A tryptophan sits on one of the helices of our target, a DUF5082 domain-containing protein, offering a broad aromatic face to the antibody Fv we start from. Nothing you will hear about was made or tested: every structure and every effect on binding is computed.

Here is the target: MLSKYYPEIMKIQLREFKRLSKAHEKAIERLMKMNEPDNMQSHTTQRYWQTHNKIEQCEKEMRTIIEELNELEKRFHWLDNLHQERFHFLTKDEELFKKITGLMDIYK

And here is the starting Fv: VH: QVQLQQPGAELVKPGASVKLSCKASGYFFTYYSMHWVKQRPGRGLEWIGRIEARDGDTAYNEKFKSKATLQVDKPSSTAYMQLSSLTSEDSAVYYCARSFFGPNSPIDYWGQGTTLTVSS VL: QAVVTQESALTTSPGETVTLTCRSSTGAITENSALNWVQEKPDHLFTGLIGGVSYRFPGVPARFSGSLIGDKAALTITGGQTEDEAIYFCALVHNGRAVFGGGTKLTVL

In silico complex, binder last:
């Protein structure tokens, strides 16, 4: 059952991870600009802490996806190597693939 | 949930060195800095220094510059503080505490501290 | 060399309102200061309460609020409870350095 839908499950997770990764990068960049010496609008404002909270929420959701991807890899590890090759093919983005596989190793 | 895990206690002899650890979890380690803080009874909290997890850039309180060395290990999401030439004055509780990267980011999460005892 | 000054001790009773203050020797504390309030409970349990002047961290009870009183930061506990007995630190980050107040020991009788 699950192996039949593995490519579609991966596509959904990859799309959501890419969305979260972009939102995370934008929030990180926004917070970095608030911390620049000549832009002290800054650490005490609701804007700073709301951006800080956005970063934390993105990281939590991205970690959940990474843990789900690790569980899928574990379940299909001995079935065949095709799942790893299909995962690499479905990302179609070498940088995204490296980011996701790196995080999968960290959160095993 | 952000966690900073520290060993509860360390016992060391005068003159030795010790390397205190702070294992981070629940967040993406490389976007944050780690601060180290010393607490002695009746002496409040003393800031030792900070290290950026991304590139290992450090800042130190001058009082601790010859005493403490800060390091990070990105693969394990672990920050370290080495204290050298230990004396009884180094007996204290040592905390790691997180902030977002950059020199003006406030502290947001704390470890539970390691009690260091320097004794013959 | 910045000095952050807090009351050394305060006493309150359950249900009462108490205000703790934090002052910096380097100038007035403002909405732009990299300030936070931290609670220390027994066995070295540190919990962040307020980020900046007034941002209450998620999960922190609504009875805790932050504000400015003149050139000082203030932490107000409205309707204090016995579990609020703790030491409260004010922390200020400036130019990559953190400076801590001496802490206020709050006793709830």
């Amino acid at each position: 059952m699950l192996s039949k839908y593995y490519p579609e499950i991966m596509k959904i997770q990859l799309r959501e991870f890419k969305r979260l990764s972009k939102a995370h990068e934008k929030a990180i960049e926004r917070l970095m600009k608030m911390n620049e010496p000549d832009n002290m609008q800054s650490h005490t404002t609701q804007r700073y802490w709301q951006t800080h909270n956005k970063i934390e929420q993105c990281e939590k959701e991205m970690r959940t996806i990474i843990e789900e991807l690790n569980e899928l890899e574990k379940r299909f590890h001995w079935l065949d190597n095709l799942h790893q090759e299909r995962f690499h093919f479905l990302t179609k983005d070498e940088e995204l693939f490296k980011k996701i596989t790196g995080l999968m190793d960290i959160y095993k | 949930q952000v966690q900073l895990q520290q060993p509860g206690a360390e016992l060391v002899k005068p003159g030795a060195s010790v390397k205190l650890s702070c294992k981070a979890s629940g967040y993406f380690f490389t976007y944050y800095s780690m601060h180290w803080v010393k607490q002695r009874p009746g002496r409040g909290l003393e800031w030792i220094g900070r290290i950026e997890a991304r590139d290992g850039d450090t800042a130190y309180n001058e009082k601790f510059k010859s005493k403490a060395t800060l390091q990070v290990d990105k693969p394990s999401s672990t920050a370290y503080m080495q204290l050298s030439s230990l004396t009884s004055e180094d007996s204290a509780v040592y905390y790691c505490a997180r902030s977002f990267f950059g020199p003006n980011s406030p502290i947001d999460y704390w470890g539970q501290g390691t009690t260091l005892t320097v004794s013959s | 060399q910045a000095v952050v000054t807090q009351e050394s001790a305060l006493t309150t009773s359950p249900g009462e309102t108490v205000t703790l203050t934090c002052r910096s020797s380097t100038g007035a504390i403002t909405e732009n200061s990299a300030l936070n309030w931290v609670q220390e409970k027994p066995d070295h349990l540190f919990t962040g309460l307020i980020g900046g002047v007034s941002y209450r961290f998620p999960g922190v009870p609504a009875r805790f609020s932050g504000s400015l009183i003149g050139d000082k930061a203030a932490l107000t506990i409205t309707g204090g409870q016995t579990e609020d007995e703790a030491i409260y630190f004010c922390a200020l980050v400036h130019n990559g350095r953190a400076v801590f107040g001496g802490g206020t020991k709050l006793t709830v009788l």

Binder residues carry HC or LC, for heavy or light chain, and are numbered sequentially along each chain. Unlabelled residues belong to the target. That tryptophan is W49, and LC Y55 and LC F57 begin against it.

We start with HC S105->D, LC N32->S and LC Y55->R: predicted binding deteriorates. The old residues hydrogen-bond to N35 and T44 and pack against W49. The variant has no reliable pose, so I cannot say which change hurts.

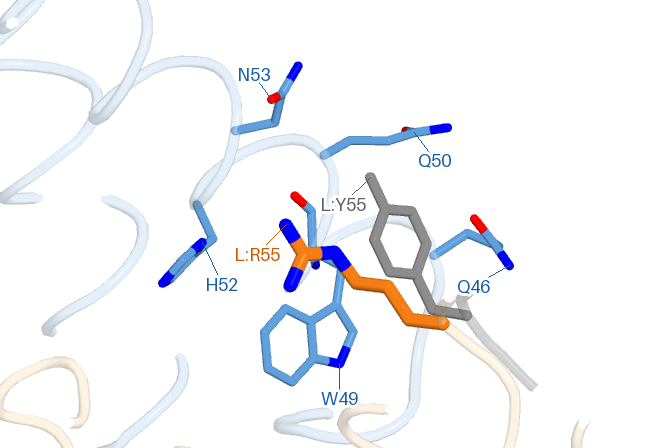
LC Y55->R, laid onto the earlier pose near W49 and H52, with the old side chain gray, the new one orange and target residues blue. Here and below, any dashes link polar atoms that lie close in one sampled model; some don't hold up in repeat predictions, and the text doesn't count them.

With HC Y32->R, HC N104->M and LC Y55->M introduced, predicted affinity rises. The tyrosine at HC 32 only rested against E59, whereas arginine forms a salt bridge with it. HC M104 keeps the backbone hydrogen bond to H43 and packs there instead of on M40, while LC M55 still covers W49. The charge pairing is a plausible contributor, though nothing isolates it. We carry all three forward.

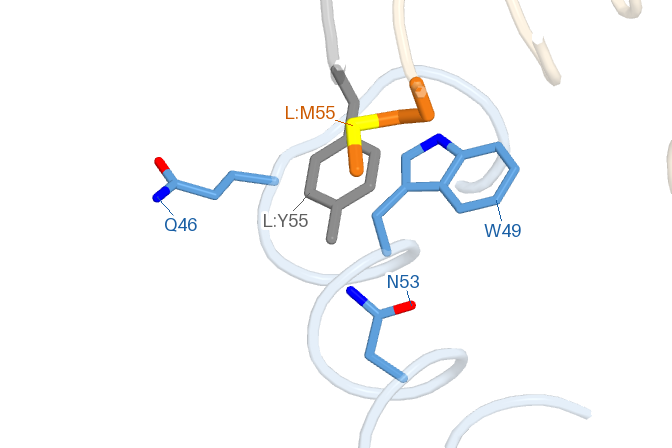
LC Y55->M beside Q46, W49 and N53.

Provided HC A53->P, HC F100->N and HC F101->R are present, the modelled hold tightens. In the third heavy-chain loop, HC N100 keeps touching L31 and trades other packing for hydrogen bonds to Y48 and H52. HC R101 still packs on M32, and its backbone bonds to N35. HC M104 also pairs with N35, backbone to backbone, while HC P53 makes no lasting contact. This partly polar surface may favor hydrogen bonding over aromatic bulk. This becomes the best design so far.

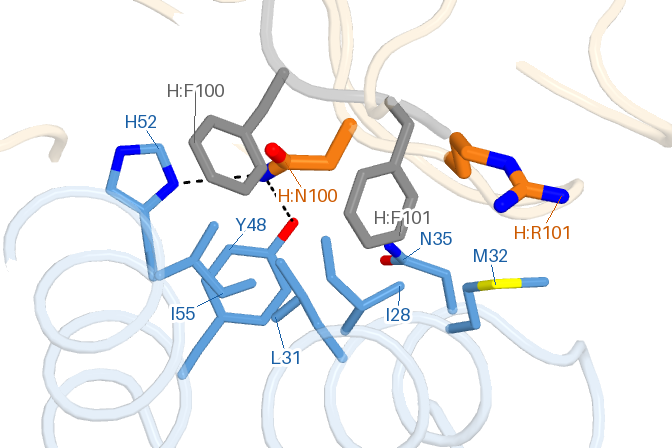
HC F100->N and HC F101->R among L31, M32, N35, Y48 and H52.

Judged against that design, HC D108->G with LC F57->Y confers much weaker predicted binding. The aspartate only grazed H52, and tyrosine packs on W49 as phenylalanine did. The contacts do not explain so large a drop.

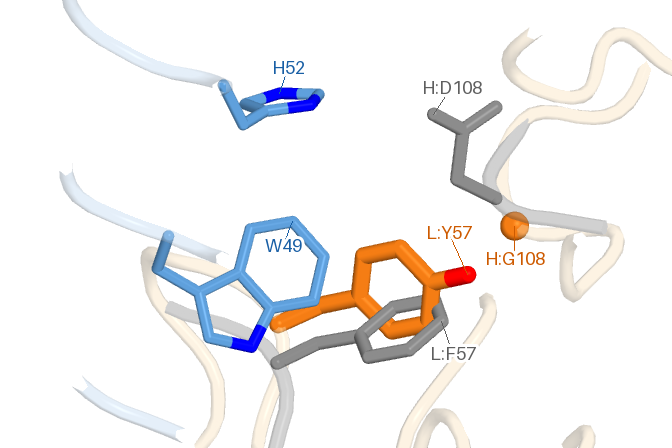
LC F57->Y and HC D108->G near W49 and H52.

The next pair, HC S105->N and LC A34->S, appears in the model to impair binding severely. HC 105 leaves N35, and LC 34 loses its faint touch on M40. HC R101 and HC M104 also lose their backbone bonds to N35, suggesting a displaced loop. A new salt bridge from HC R32 to E56 does not compensate.

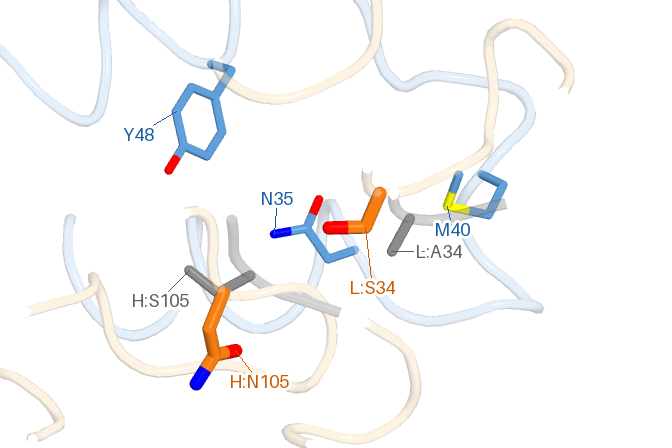
HC S105->N and LC A34->S near N35, M40 and Y48.

Once we try HC F28->Y, LC N32->D and LC S33->D, binding is expected to fall far below the best design so far. Tyrosine keeps the phenylalanine's contacts with E59, M62, L103 and Y107 and adds a hydrogen bond to the backbone of R63. LC 32 loosens from Q41, and both aspartates merely brush the target. Placing negative charge beside nonpolar M40 could be the cost.

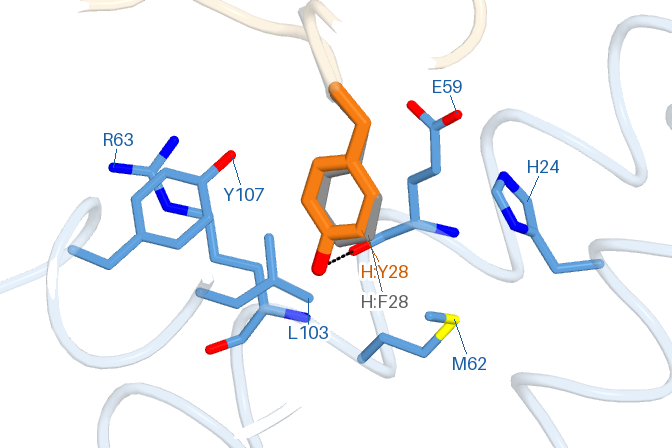
HC F28->Y among E59, M62, R63, L103 and Y107.

Now HC P106->W, LC N32->Y and LC F57->Y: predicted binding deteriorates sharply. The proline lay lightly against N35 and Y48, and the light-chain residues met Q41 and W49. No trustworthy pose emerges, so crowding by the larger side chains is only a guess.

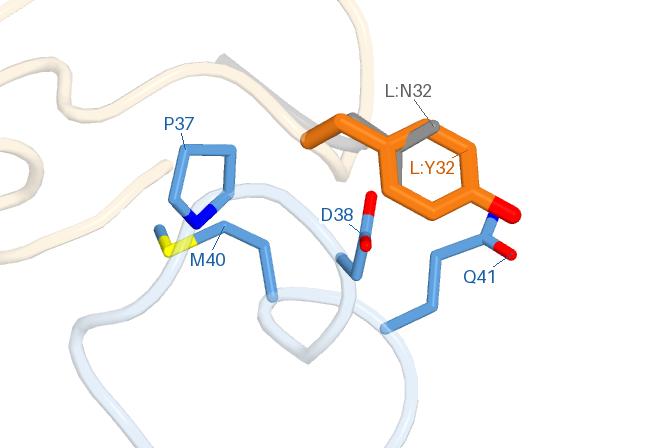
LC N32->Y, laid onto the earlier pose near P37, M40 and Q41.

With HC P106->G and LC A34->G introduced, predicted affinity falls steeply. Both old residues made only glancing contacts, yet the pose again becomes uncertain. Since both larger and smaller replacements accompany this result, I suspect the proline's rigid ring shapes the loop.

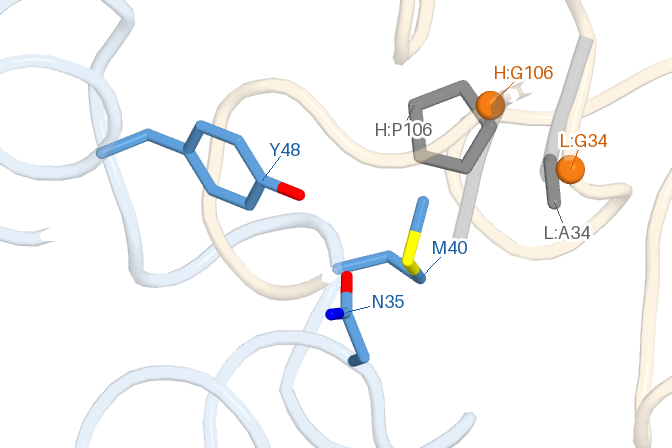
HC P106->G and LC A34->G, laid onto the earlier pose near N35, M40 and Y48.

Provided HC R54->G and LC G96->S are present, the modelled hold tightens. Neither position makes steady contact with the target, before or after, so the interface offers no explanation. We keep both, and this is now the best design so far.

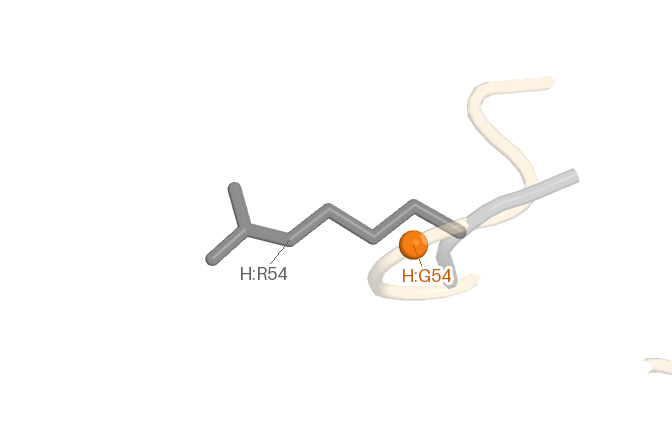
HC R54->G, with no target residue close enough to be drawn.

Judged against it, HC R32->Y with HC M104->W confers greatly diminished predicted binding. The salt bridge to E59 gives way to a hydrogen bond and packing. Tryptophan still covers N35, E36 and P37, but loses M40 and the backbone pairing with N35. A flexible methionine may follow this stretch better than a rigid ring.

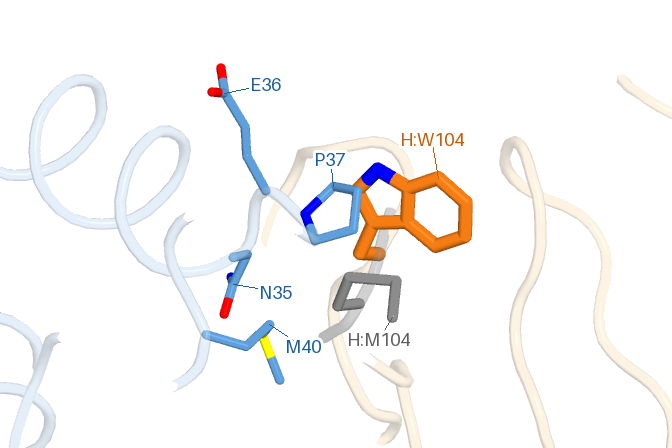
HC M104->W beside N35, E36, P37 and M40.

Together, HC F28->I, HC R101->F and LC A34->G appear to impair modelled binding badly. Isoleucine keeps only L103 from the phenylalanine's broad patch. HC 101 exchanges M32 and N35 for I28, and glycine lets go of M40. The whole pose shifts, perhaps because separate anchors weaken at once.

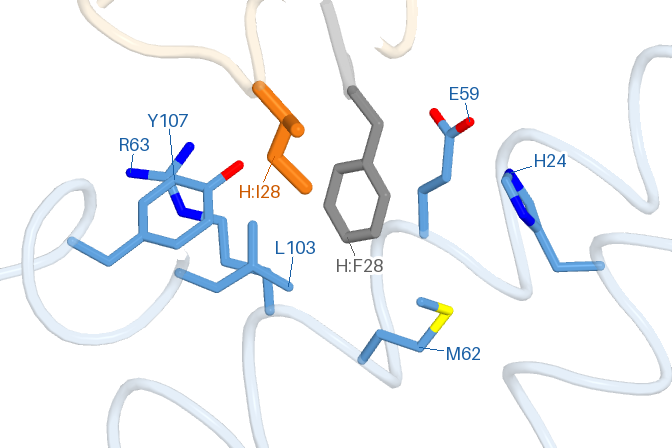
HC F28->I among E59, M62, L103 and Y107.

Once HC N100->F, HC R101->H and HC M104->W go in, binding is expected to decrease greatly. Phenylalanine packs on L31, H52 and I55, but cannot make the asparagine's hydrogen bonds to Y48 and H52. Histidine keeps M32, yet both HC 101 and HC 104 lose their bonds to N35. Ring packing seems a poor exchange for that polar network.

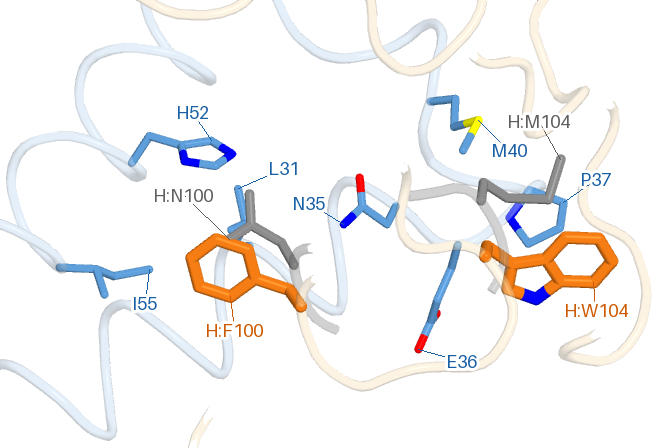
HC M104->W and HC N100->F near L31, N35, P37, H52 and I55.

Next, HC F28->Y, LC S33->D and LC M55->H: predicted binding deteriorates markedly. Tyrosine again reaches R63, but this time drops the backbone bond to E59. The aspartate skims H43 instead of M40. Histidine holds only W49, where methionine by now also reaches H43 and Y48. Both tyrosine variants also carry LC D33, so we cannot separate their effects.

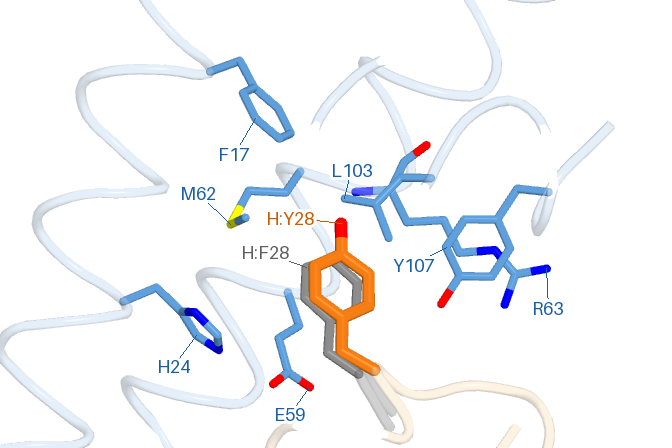
HC F28->Y near E59, M62, R63, L103 and Y107.

With HC S105->T and LC M55->W introduced, predicted affinity falls a long way. Threonine packs on N35 as serine did, but the neighboring HC M104 loses its backbone pairing there. Tryptophan, like histidine, keeps W49 while missing H43 and Y48. HC D108 also comes close to E56, setting like charges together.

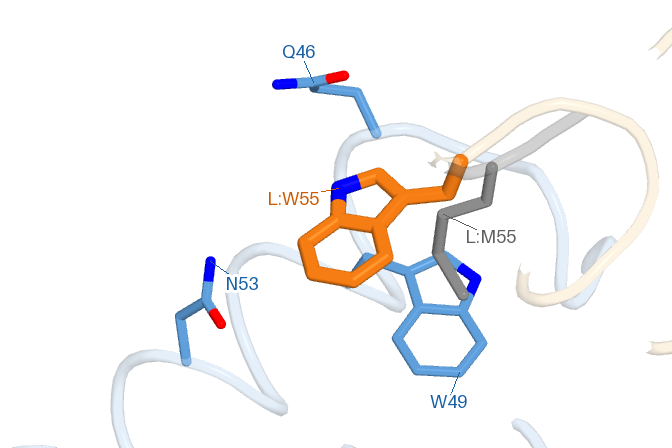
LC M55->W near Q46, W49 and N53, with the old binder laid onto the new pose.

Provided HC G102->N and LC N32->Y are present, the modelled hold loosens greatly. Both gain contacts: asparagine bonds to the backbone of L31 and packs on N35, and tyrosine settles against Q41. But HC R101 and HC M104 lose their bonds to N35. The loop may need glycine's freedom to make its turn.

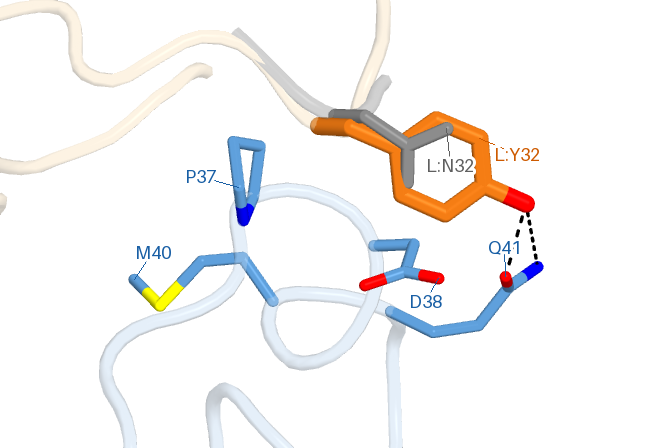
LC N32->Y near P37, M40 and Q41, with the old binder laid onto the new pose.

Judged against the best design so far, HC R101->Q with HC P106->L confers far weaker predicted binding. Glutamine keeps the backbone bond to N35 but no longer packs on M32. Leucine leans on Y48, while HC N100 loses L31 and its bond to H52, and HC D108 again nears E56. Giving up the proline may have reshaped the loop.

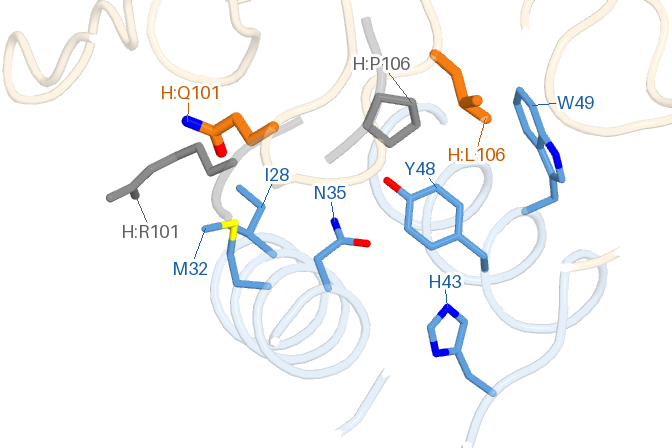
HC R101->Q and HC P106->L near M32, N35, Y48 and W49.

The overall best, then, is the design from step nine, with a confidently modelled interface and far better predicted binding than the start. It carries HC Y32->R, A53->P, R54->G, F100->N, F101->R and N104->M on the heavy chain, plus LC Y55->M and LC G96->S.

Here is its sequence: VH: QVQLQQPGAELVKPGASVKLSCKASGYFFTYRSMHWVKQRPGRGLEWIGRIEPGDGDTAYNEKFKSKATLQVDKPSSTAYMQLSSLTSEDSAVYYCARSNRGPMSPIDYWGQGTTLTVSS VL: QAVVTQESALTTSPGETVTLTCRSSTGAITENSALNWVQEKPDHLFTGLIGGVSMRFPGVPARFSGSLIGDKAALTITGGQTEDEAIYFCALVHNSRAVFGGGTKLTVL

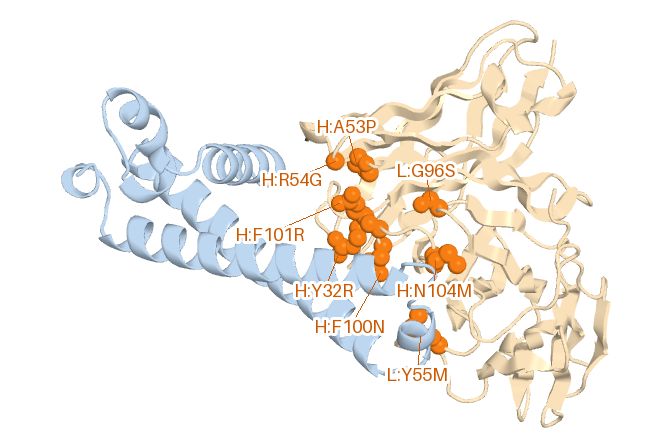
The whole final complex, target pale blue and binder pale orange, with side chains that differ from the start as orange spheres.

So what does this target want? Remembering that the substitutions always came in groups, the predictions favor phenylalanine at HC 28 against M62, L103 and Y107, and a positive charge at HC 32 facing E59. They favor a small polar residue at HC 100 for Y48 and H52, and long, flexible side chains at HC 101 and HC 104, packing on M32 and M40 while their backbones bond to N35. Around W49, they favor methionine at LC 55 and phenylalanine at LC 57.

They disfavor bulky rings at HC 104 and LC 55, acidic residues near M40, and replacing HC G102, HC S105, HC P106 or LC A34. Above all, they favor preserving the heavy-chain loop's fit around N35, since new contacts elsewhere repeatedly fail to make up for its loss.